The surface that this antibody Fv covers is a patch of strands and neighbouring loops, where hydrophobic side chains lie among charged ones. It belongs to the Veg protein of Fretibacterium, and our sequence may be just one domain of that protein.

Here is the target: MPRTLTSIKNEINSYKGRLVRCRTSKGRNRTEEREGILLDVYPKLFTVYDESISSTVSFSYAEILTREVELEVLS

And here is the starting binder: VH: QVQLVETGGGLVQPGGSLRLSCEASEIDLSKSAMTWVRQAPGKGLEWVSLIITETFIDLSDSLKGRFTVSRDNSKNTMNLEMNSLRAGDTAVYYCARKTFRKYFLVDVWGQGTTVTVSS VL: AIQLTQSPSSLSASVGDRVTITCQATHDISYKLNWYQQKPGKAPKLLIYDASKLATGVPSRFSGSGFGTTFTFTISSLQPEDIATYFCHQGVSYSGIFGPGTKVEIK

Computed backbone of the complex, before any changes:
């Protein structure tokens, strides 16, 4: 059970190179979905390469902990 | 139509160096994930390297330290620098585009360029 | 790391025969297995993606099935133009590997 930023970071690190889906809560019951390749893991954030925009998007482990961002491994 | 063309293959002695280039038309390499794949005579396909972004580049573990891959966006080319070549590096080298949307597959291939390492 | 094996390594069959090739993965890869055809002297060509889906323009005599670790590729009626080596490919990660290949010949 991930309950800490450290345990979340370790879990995310194990997904490097995998296709993932990130659902971001935008408030007012809106969500935004993004699919991409989990590339880099940094001390406080990780990056996902979004092929549709040919660019990376960053997510913090804090956002995962608070469930503002939900991550699903697709591959 | 999308096209990839490899150049730079040839005959080289063991310990030598060679630089392969992949020139793209109708595809912007700066916005594409690109890979090198090689095939020794009579053998299967072996992944060599991948560029996803300017800061995310990966190579097969056995080739790190001898090979490097780079992209020249001004010329819309991808390059493979091969050093300390061995007989086992003899192969046809393909450049190819990799897509991750839905298929996670290699969808555009060049024609290949042949590298022969012999004494 | 995920490794792939294929069987048989080669086969010889008559025109019209049904041909079956098996690919085994060392880890569960769900349906993320692709099949490529490579004719002599040519670059590989995608035939099947996600285990069973035909790529655009691929004849219906080609099919694939499987899930998890065991996958099957079938040519329902072998044609002379199907002489090639067939590779499975895992699509789980960006560094996905190819199987060792199965060489198909006409006898």
């Amino acid at each position: 059970m991930p309950r800490t930023l450290t345990s979340i970071k370790n879990e995310i690190n194990s997904y490097k190179g995998r296709l993932v889906r990130c659902r971001t809560s935008k408030g007012r019951n809106r969500t935004e979905e993004r699919e991409g390749i989990l590339l880099d893991v940094y001390p406080k954030l990780f990056t996902v390469y979004d092929e549709s925009i040919s660019s990376t998007v960053s997510f913090s482990y804090a956002e995962i902990l608070t469930r503002e961002v939900e991550l699903e491994v697709l591959s | 139509q999308v096209q990839l063309v490899e150049t730079g293959g040839g005959l080289v002695q063991p310990g030598g160096s060679l630089r392969l280039s992949c020139e793209a038309s109708e595809i912007d390499l700066s916005k594409s994930a690109m890979t090198w794949v090689r095939q020794a005579p009579g053998k299967g396909l072996e992944w060599v390297s991948l560029i996803i972004t300017e800061t995310f580049i990966d190579l097969s573990d056995s080739l790190k330290g001898r090979f490097t891959v780079s992209r020249d966006n001004s010329k819309n080319t991808m390059n493979l620098e091969m050093n300390s070549l061995r007989a086992g590096d003899t192969a046809v080298y393909y450049c190819a585009r990799k897509t991750f949307r839905k298929y996670f597959l290699v969808d555009v291939w060049g024609q290949g360029t042949t590298v022969t390492v012999s004494s | 790391a995920i490794q792939l094996t294929q069987s048989p390594s080669s086969l010889s069959a008559s025109v019209g025969d049904r041909v079956t090739i098996t690919c085994q993965a060392t880890h569960d890869i769900s349906y993320k297995l692709n099949w490529y055809q490579q004719k002599p002297g040519k670059a590989p060509k995608l035939l099947i993606y996600d285990a069973s889906k035909l790529a655009t323009g691929v004849p219906s005599r080609f099919s694939g099935s499987g899930f998890g670790t065991t996958f099957t590729f079938t040519i329902s009626s072998l044609q002379p133009e199907d002489i090639a080596t067939y590779f499975c490919h895992q699509g789980v990660s960006y560094s996905g590997i190819f199987g060792p290949g199965t060489k198909v010949e006409i006898k």

Every structure and effect we discuss is computed, and none is confirmed by experiment. Numbering runs sequentially along each chain, without an antibody scheme. Binder residues carry the label VH or VL, and unlabelled residues are the target's. Each design is made from, and compared with, the best so far, which we call the parent.

We begin with VH A33V and VH Y103H, after which the binder is predicted to bind tighter. The starting Fv has no reliable placement on the target. Now VH Val33, in CDR-H1, brushes Ile37, and VH His103, in CDR-H3, brushes Leu19. Such light contacts hardly explain the gain, and we cannot split the credit. This becomes the parent.

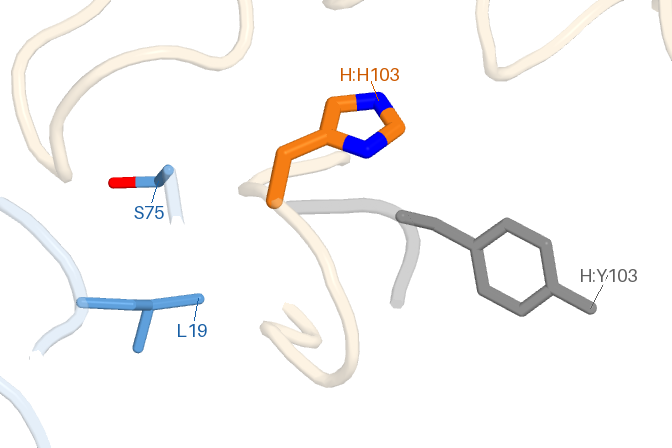
VH Y103H near Leu19 and Ser75, with the old binder laid onto the new pose, the old side chain gray, the new one orange and target residues blue. In every panel, a dashed line is a polar contact in that particular model; a bond that most other predictions lack is treated as absent in the text.

Next, VH T53F, VH F104N and VL V92D make predicted binding much weaker. In the parent, VH Thr53 rests on Tyr49, VH Phe104 covers Arg18, Leu19 and Ile37, and VL Val92 lies against Arg18, its backbone hydrogen-bonded to Ser75. The variant has no dependable pose. Polar replacements may suit this packing poorly, or the new ring may crowd Tyr49.

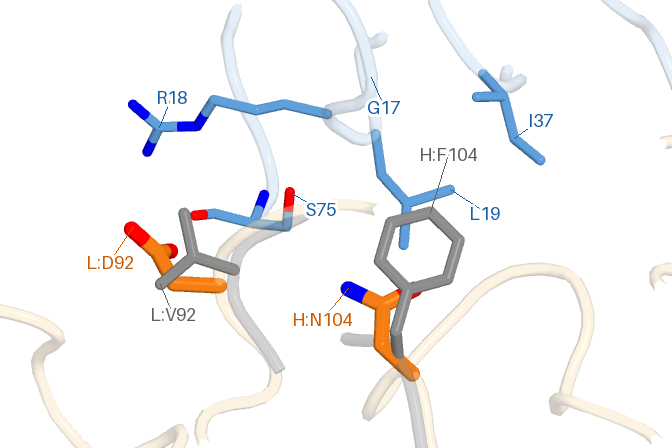
VH F104N and VL V92D, overlaid on the parent's pose, with Arg18, Leu19, Ile37 and Ser75.

Now we change the binder by VH F56Y and VH T99R, and the model predicts enhanced binding. VH Tyr56, in CDR-H2, sits on Leu39 and Asp40 just as phenylalanine does, and its hydroxyl may suit that partly polar edge. Neither residue at VH 99 makes a steady contact here, and VL Ser93 comes off Gly17, so the cause is unclear. We carry both mutations forward.

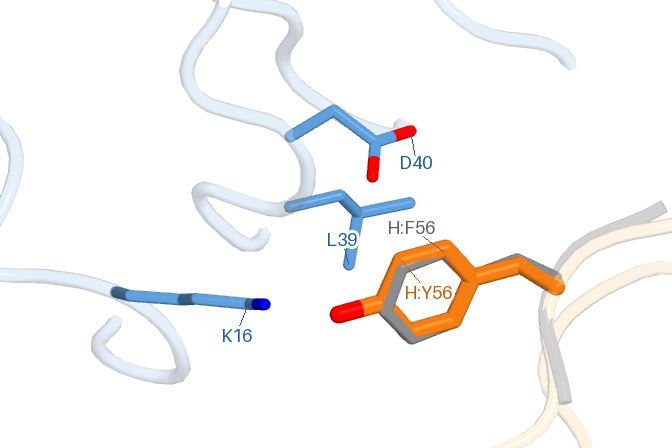
VH F56Y beside Lys16, Leu39 and Asp40.

VH F100Y with VH K102R may render the binder less potent than the parent, by the model's estimate. VH Phe100, in CDR-H3, spans Leu19, Ile37, Tyr49 and Glu51. Tyrosine adds a hydrogen bond to Glu51 but leaves Tyr49, while VH Ile52 loses Leu39. VH Lys102 sits near the like charge of Arg21, whereas arginine skims Leu19, Leu74 and Ser75. The new bond perhaps fails to repay the lost packing.

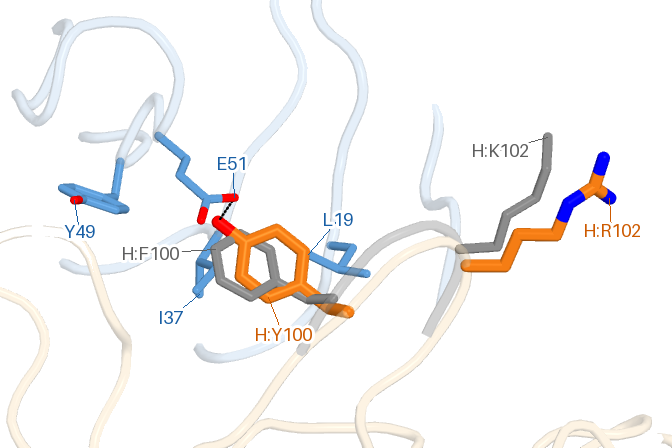
VH F100Y and VH K102R with Leu19, Ile37, Tyr49 and Glu51.

After VH K31Q, VL K32L and VL Y94H, the binder is expected to bind far more loosely. In the parent, VH Lys31 grazes Tyr49, Glu51 and Ser54, and VL Lys32 hydrogen-bonds to the backbone of Leu74 and Ser75, close to the positive Arg18. VL Tyr94, in CDR-L3, lies on Gly17 and Ile37 and pairs its backbone with that of Gly17. The variant cannot be placed reliably, so we cannot tell which loss matters.

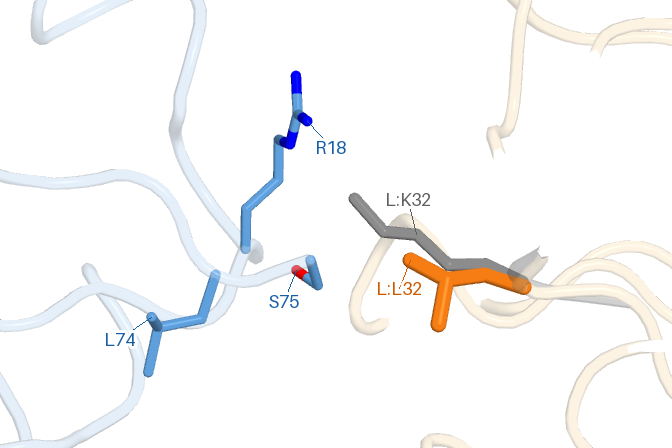
VL K32L, overlaid on the parent's pose, with Arg18, Leu74 and Ser75.

VH K31E, VH H103F and VL Y94S make modelled binding much weaker, again without a trustworthy pose. Serine lacks the ring that covers Gly17 and Ile37, and glutamate at VH 31 could repel Glu51. VH His103 has only light contact with Leu19 and Ser75 to lose.

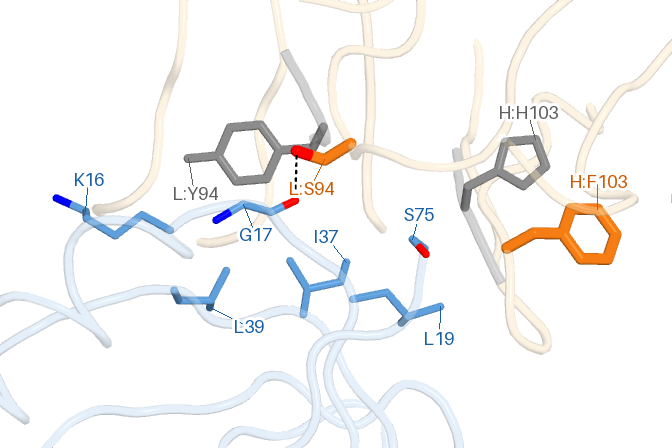
VL Y94S and VH H103F with Gly17, Leu19, Ile37 and Ser75.

We turn to VH S32N, VH I52V, VH E54D and VL K53T, and what follows is a predicted gain in binding. VH Val52 keeps isoleucine's packing on Leu39 and Tyr49, so a smaller branched side chain seems sufficient. The other positions have no steady contact before or after, leaving the gain unexplained. This is our new parent.

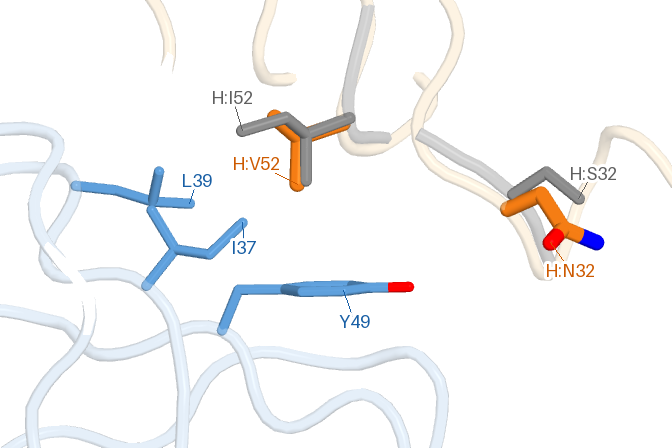
VH I52V and VH S32N with Ile37, Leu39 and Tyr49.

VH R101K, VH K102R and VH V106M, all in CDR-H3, are predicted to render the binder more potent. VH 101 still brushes Leu19 and now also Glu35, an acid that may suit lysine. VH 102 skims Leu19, Leu74 and Ser75 either way, and VH 106 has no steady contact. Since K102R is tolerated here, F100Y looks the likelier cause of the earlier setback. All three mutations stay.

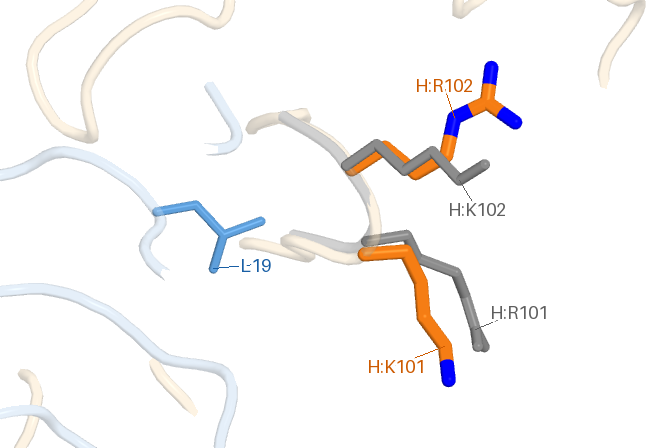
VH K102R and VH R101K near Leu19.

After VH L29I, VH R102K and VL K32A, the binder is expected to bind about as before. VH 29 stays off the target, and VH 102 keeps its light contacts. Alanine at VL 32, in CDR-L1, gives up lysine's packing and hydrogen bond at Ser75 but removes a positive charge beside Arg18, while VH His103 settles against Ser75. These effects may cancel. We keep the parent.

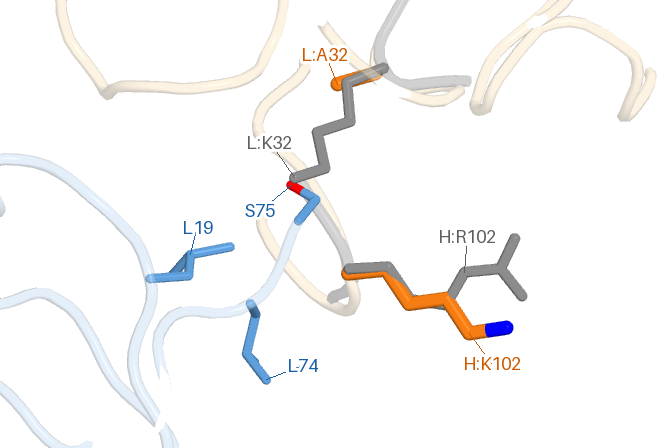
VL K32A and VH R102K with Leu19, Leu74 and Ser75.

VH D28S, VH K98L and VH R102K make predicted binding weaker. Neither VH 28 nor VH 98 steadily touches the target, before or after, and VH 102 skims the same residues. The contacts offer no explanation.

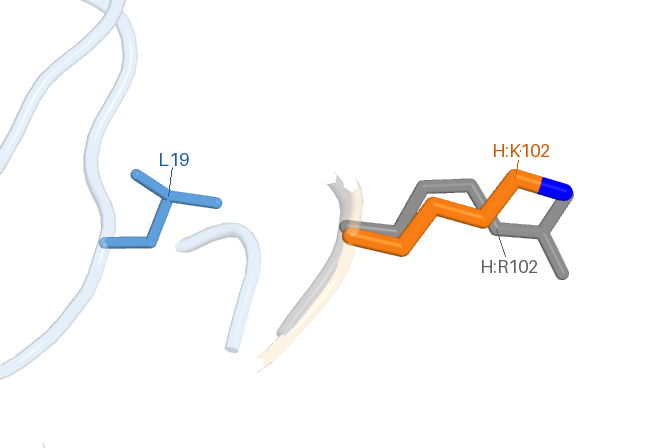
VH R102K near Leu19.

With VH T55D, VH K98L and VH L105R, the computed result is impaired binding. None of these positions has a steady contact in the parent, and only VH Leu98 gains one, grazing Glu51. Elsewhere, VH Phe104 leaves Arg18 and VL Lys32 loses its bond to Ser75, which suggests an indirect effect through loop shape.

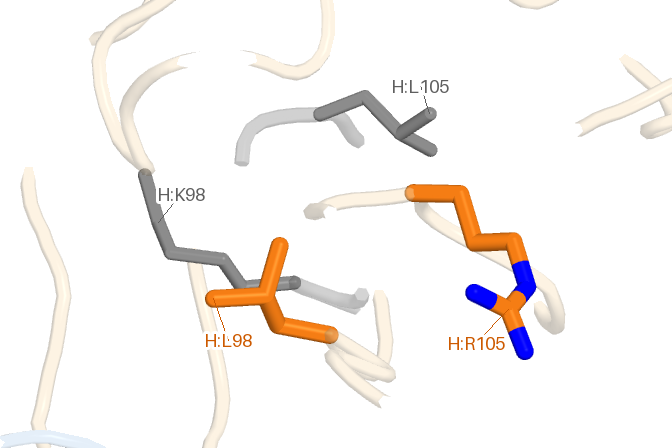
VH K98L and VH L105R, with no target residue close enough to draw.

VH F104L with VL Y94F is predicted to leave the binder far less potent than the parent. Leucine at VH 104 keeps Ile37 but lets go of Gly17 and Arg18. VL Phe94 still covers Gly17 and Ile37, but the backbone pairing is gone, as is the bond from VL Lys32 to Ser75. VH Lys31 and VH Phe100 gain backbone hydrogen bonds to Ser54 and Glu51, apparently too little to compensate. Hydrophobicity alone seems insufficient around Gly17.

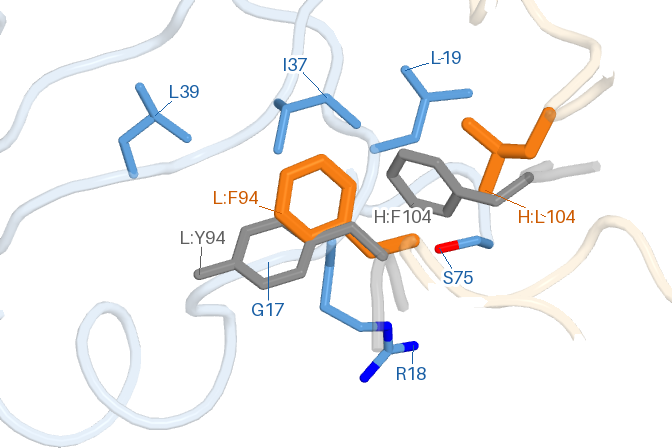
VL Y94F and VH F104L with Gly17, Arg18, Ile37 and Ser75.

After VH F100L, VH R102Q and VL K32L, the modelled binder binds more loosely. VH Leu100 holds Ile37, Tyr49 and Glu51 but misses Leu19, and VH Gln102 loses arginine's light contacts. VL Leu32 rests on Ser75 without the hydrogen bond. The salt bridge that VH Arg99 makes with Glu51 in this parent also disappears. Leucine may be too small to span the patch.

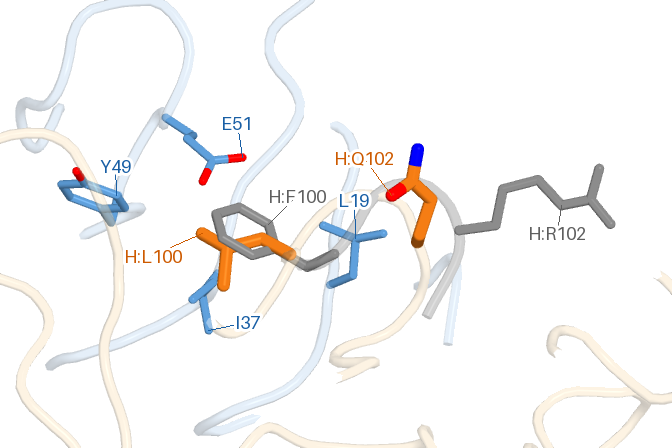
VH F100L and VH R102Q with Leu19, Ile37, Tyr49 and Glu51.

VH F100G, VH R102I and VL V92Q make expected binding much weaker. With the ring gone, VH Gly100 only grazes Leu19 and Glu51, and VH Ile102 keeps just a touch of Leu19. VL Gln92 retains valine's contacts and adds a hydrogen bond to the Ser75 backbone, but VL Lys32 loses its own, and the VH Arg99 salt bridge breaks. Uncovering the hydrophobic patch is probably the main cost.

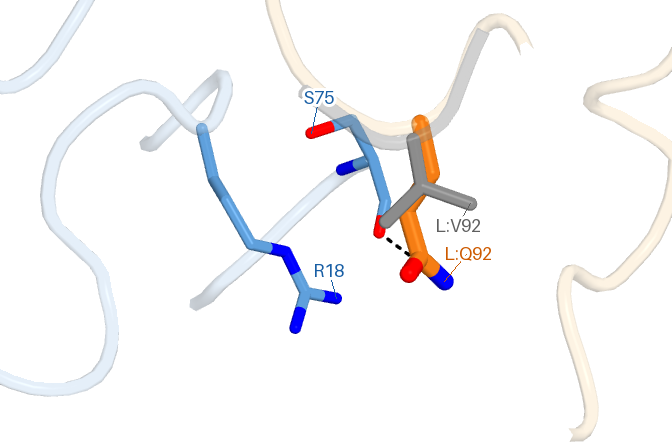
VL V92Q beside Arg18 and Ser75.

Now come VH K31H, VH F104T, VL G91T and VL S93Q, and the prediction is severely impaired binding. VH Thr104 merely brushes Leu19, abandoning Gly17, Arg18 and Ile37. VH His31 stays on Ser54 and adds a backbone hydrogen bond, while both VL positions keep their faint contacts. The pose shifts, and VH Phe100 loses its packing on Tyr49 and Glu51, although its backbone and that of VH Lys101 now bond to Glu51. The missing ring at VH 104 is again a suspect.

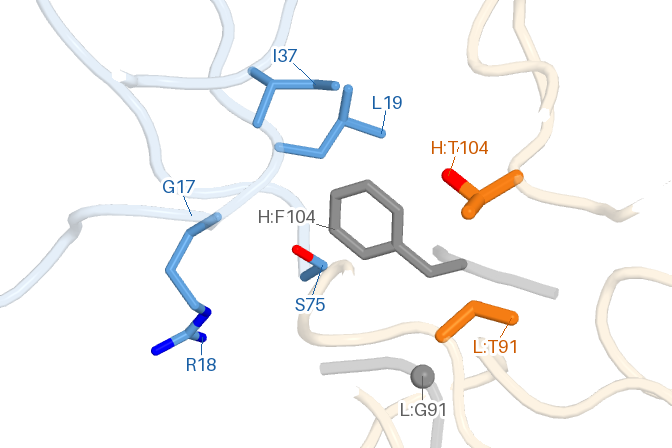
VH F104T and VL G91T with Gly17, Arg18, Leu19, Ile37 and Ser75.

VH Y56H with VH F100Q may, according to the model, render the binder much less potent. VH His56 keeps Leu39 and trades packing on Asp40 for a hydrogen bond. VH Gln100 keeps Leu19 and Ile37 and bonds to Glu51, but both it and VH Val33 come off Tyr49. As with F100Y, polar bonds seem a poor exchange for packing.

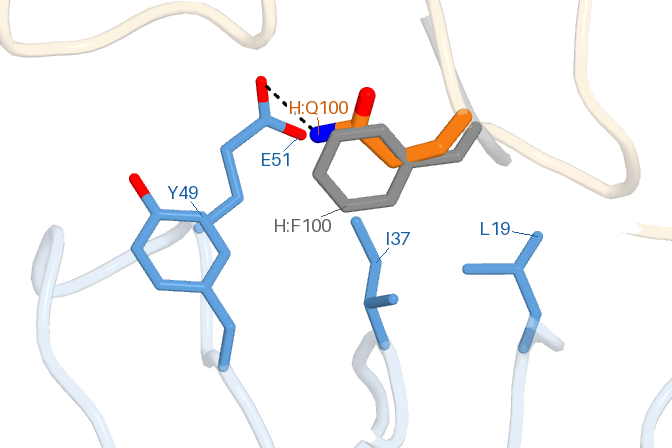
VH F100Q with Leu19, Ile37, Tyr49 and Glu51.

After VH K98L and VH R102K, the binder is predicted to bind more loosely, though contacts at both positions are unchanged. Every design with K98L fares worse, whereas R102K also appears in a neutral one. We might infer that VH Lys98 supports CDR-H3, but no design isolates it.

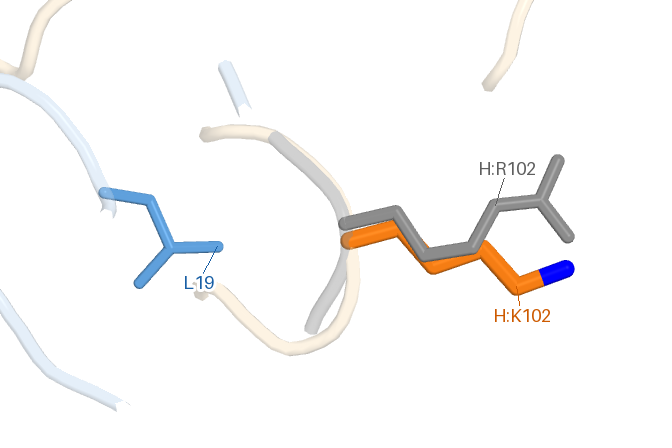
VH R102K beside Leu19.

The best design overall is therefore the parent we reach with VH R101K, K102R and V106M. It also carries VH S32N, A33V, I52V, E54D, F56Y, T99R and Y103H, along with VL K53T. Its predicted binding is far stronger than at the start, and its interface is modelled with moderate confidence.

Here is its sequence: VH: QVQLVETGGGLVQPGGSLRLSCEASEIDLSKNVMTWVRQAPGKGLEWVSLIVTDTYIDLSDSLKGRFTVSRDNSKNTMNLEMNSLRAGDTAVYYCARKRFKRHFLMDVWGQGTTVTVSS VL: AIQLTQSPSSLSASVGDRVTITCQATHDISYKLNWYQQKPGKAPKLLIYDASTLATGVPSRFSGSGFGTTFTFTISSLQPEDIATYFCHQGVSYSGIFGPGTKVEIK

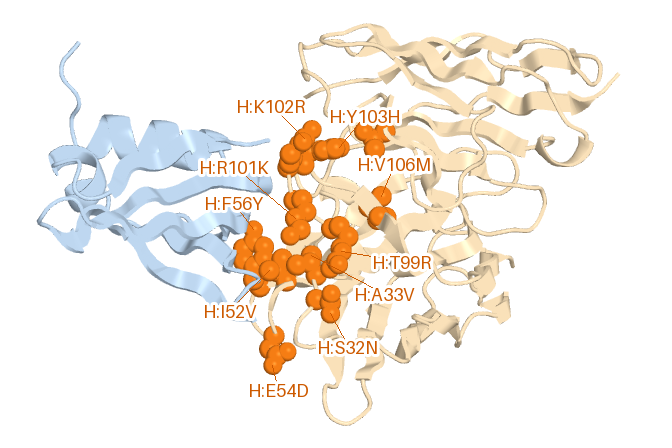
The whole final complex, with the target pale blue, the binder pale orange and the side chains that differ from the start as orange spheres.

So what does this target want? Remembering that the mutations always come in groups, the predictions favor aromatic rings over its hydrophobic strands: VH Phe100 across Leu19, Ile37 and Tyr49, VH Phe104 and VL Tyr94 around Gly17 and Ile37, and VH Tyr56 on Leu39 and Asp40. Compact side chains, VH Val33, Val52 and Thr53, fit around Tyr49. At the edges, VH Arg99 pairs with Glu51, VH Lys31 rests on Ser54, and the backbones of VL Tyr94 and VL Val92 bond to Gly17 and Ser75. VL Lys32 appears dispensable despite its contacts. The predictions argue against shrinking the rings, against giving up packing for an extra hydrogen bond, and against putting leucine in place of VH Lys98, even though that lysine makes no steady contact with the target.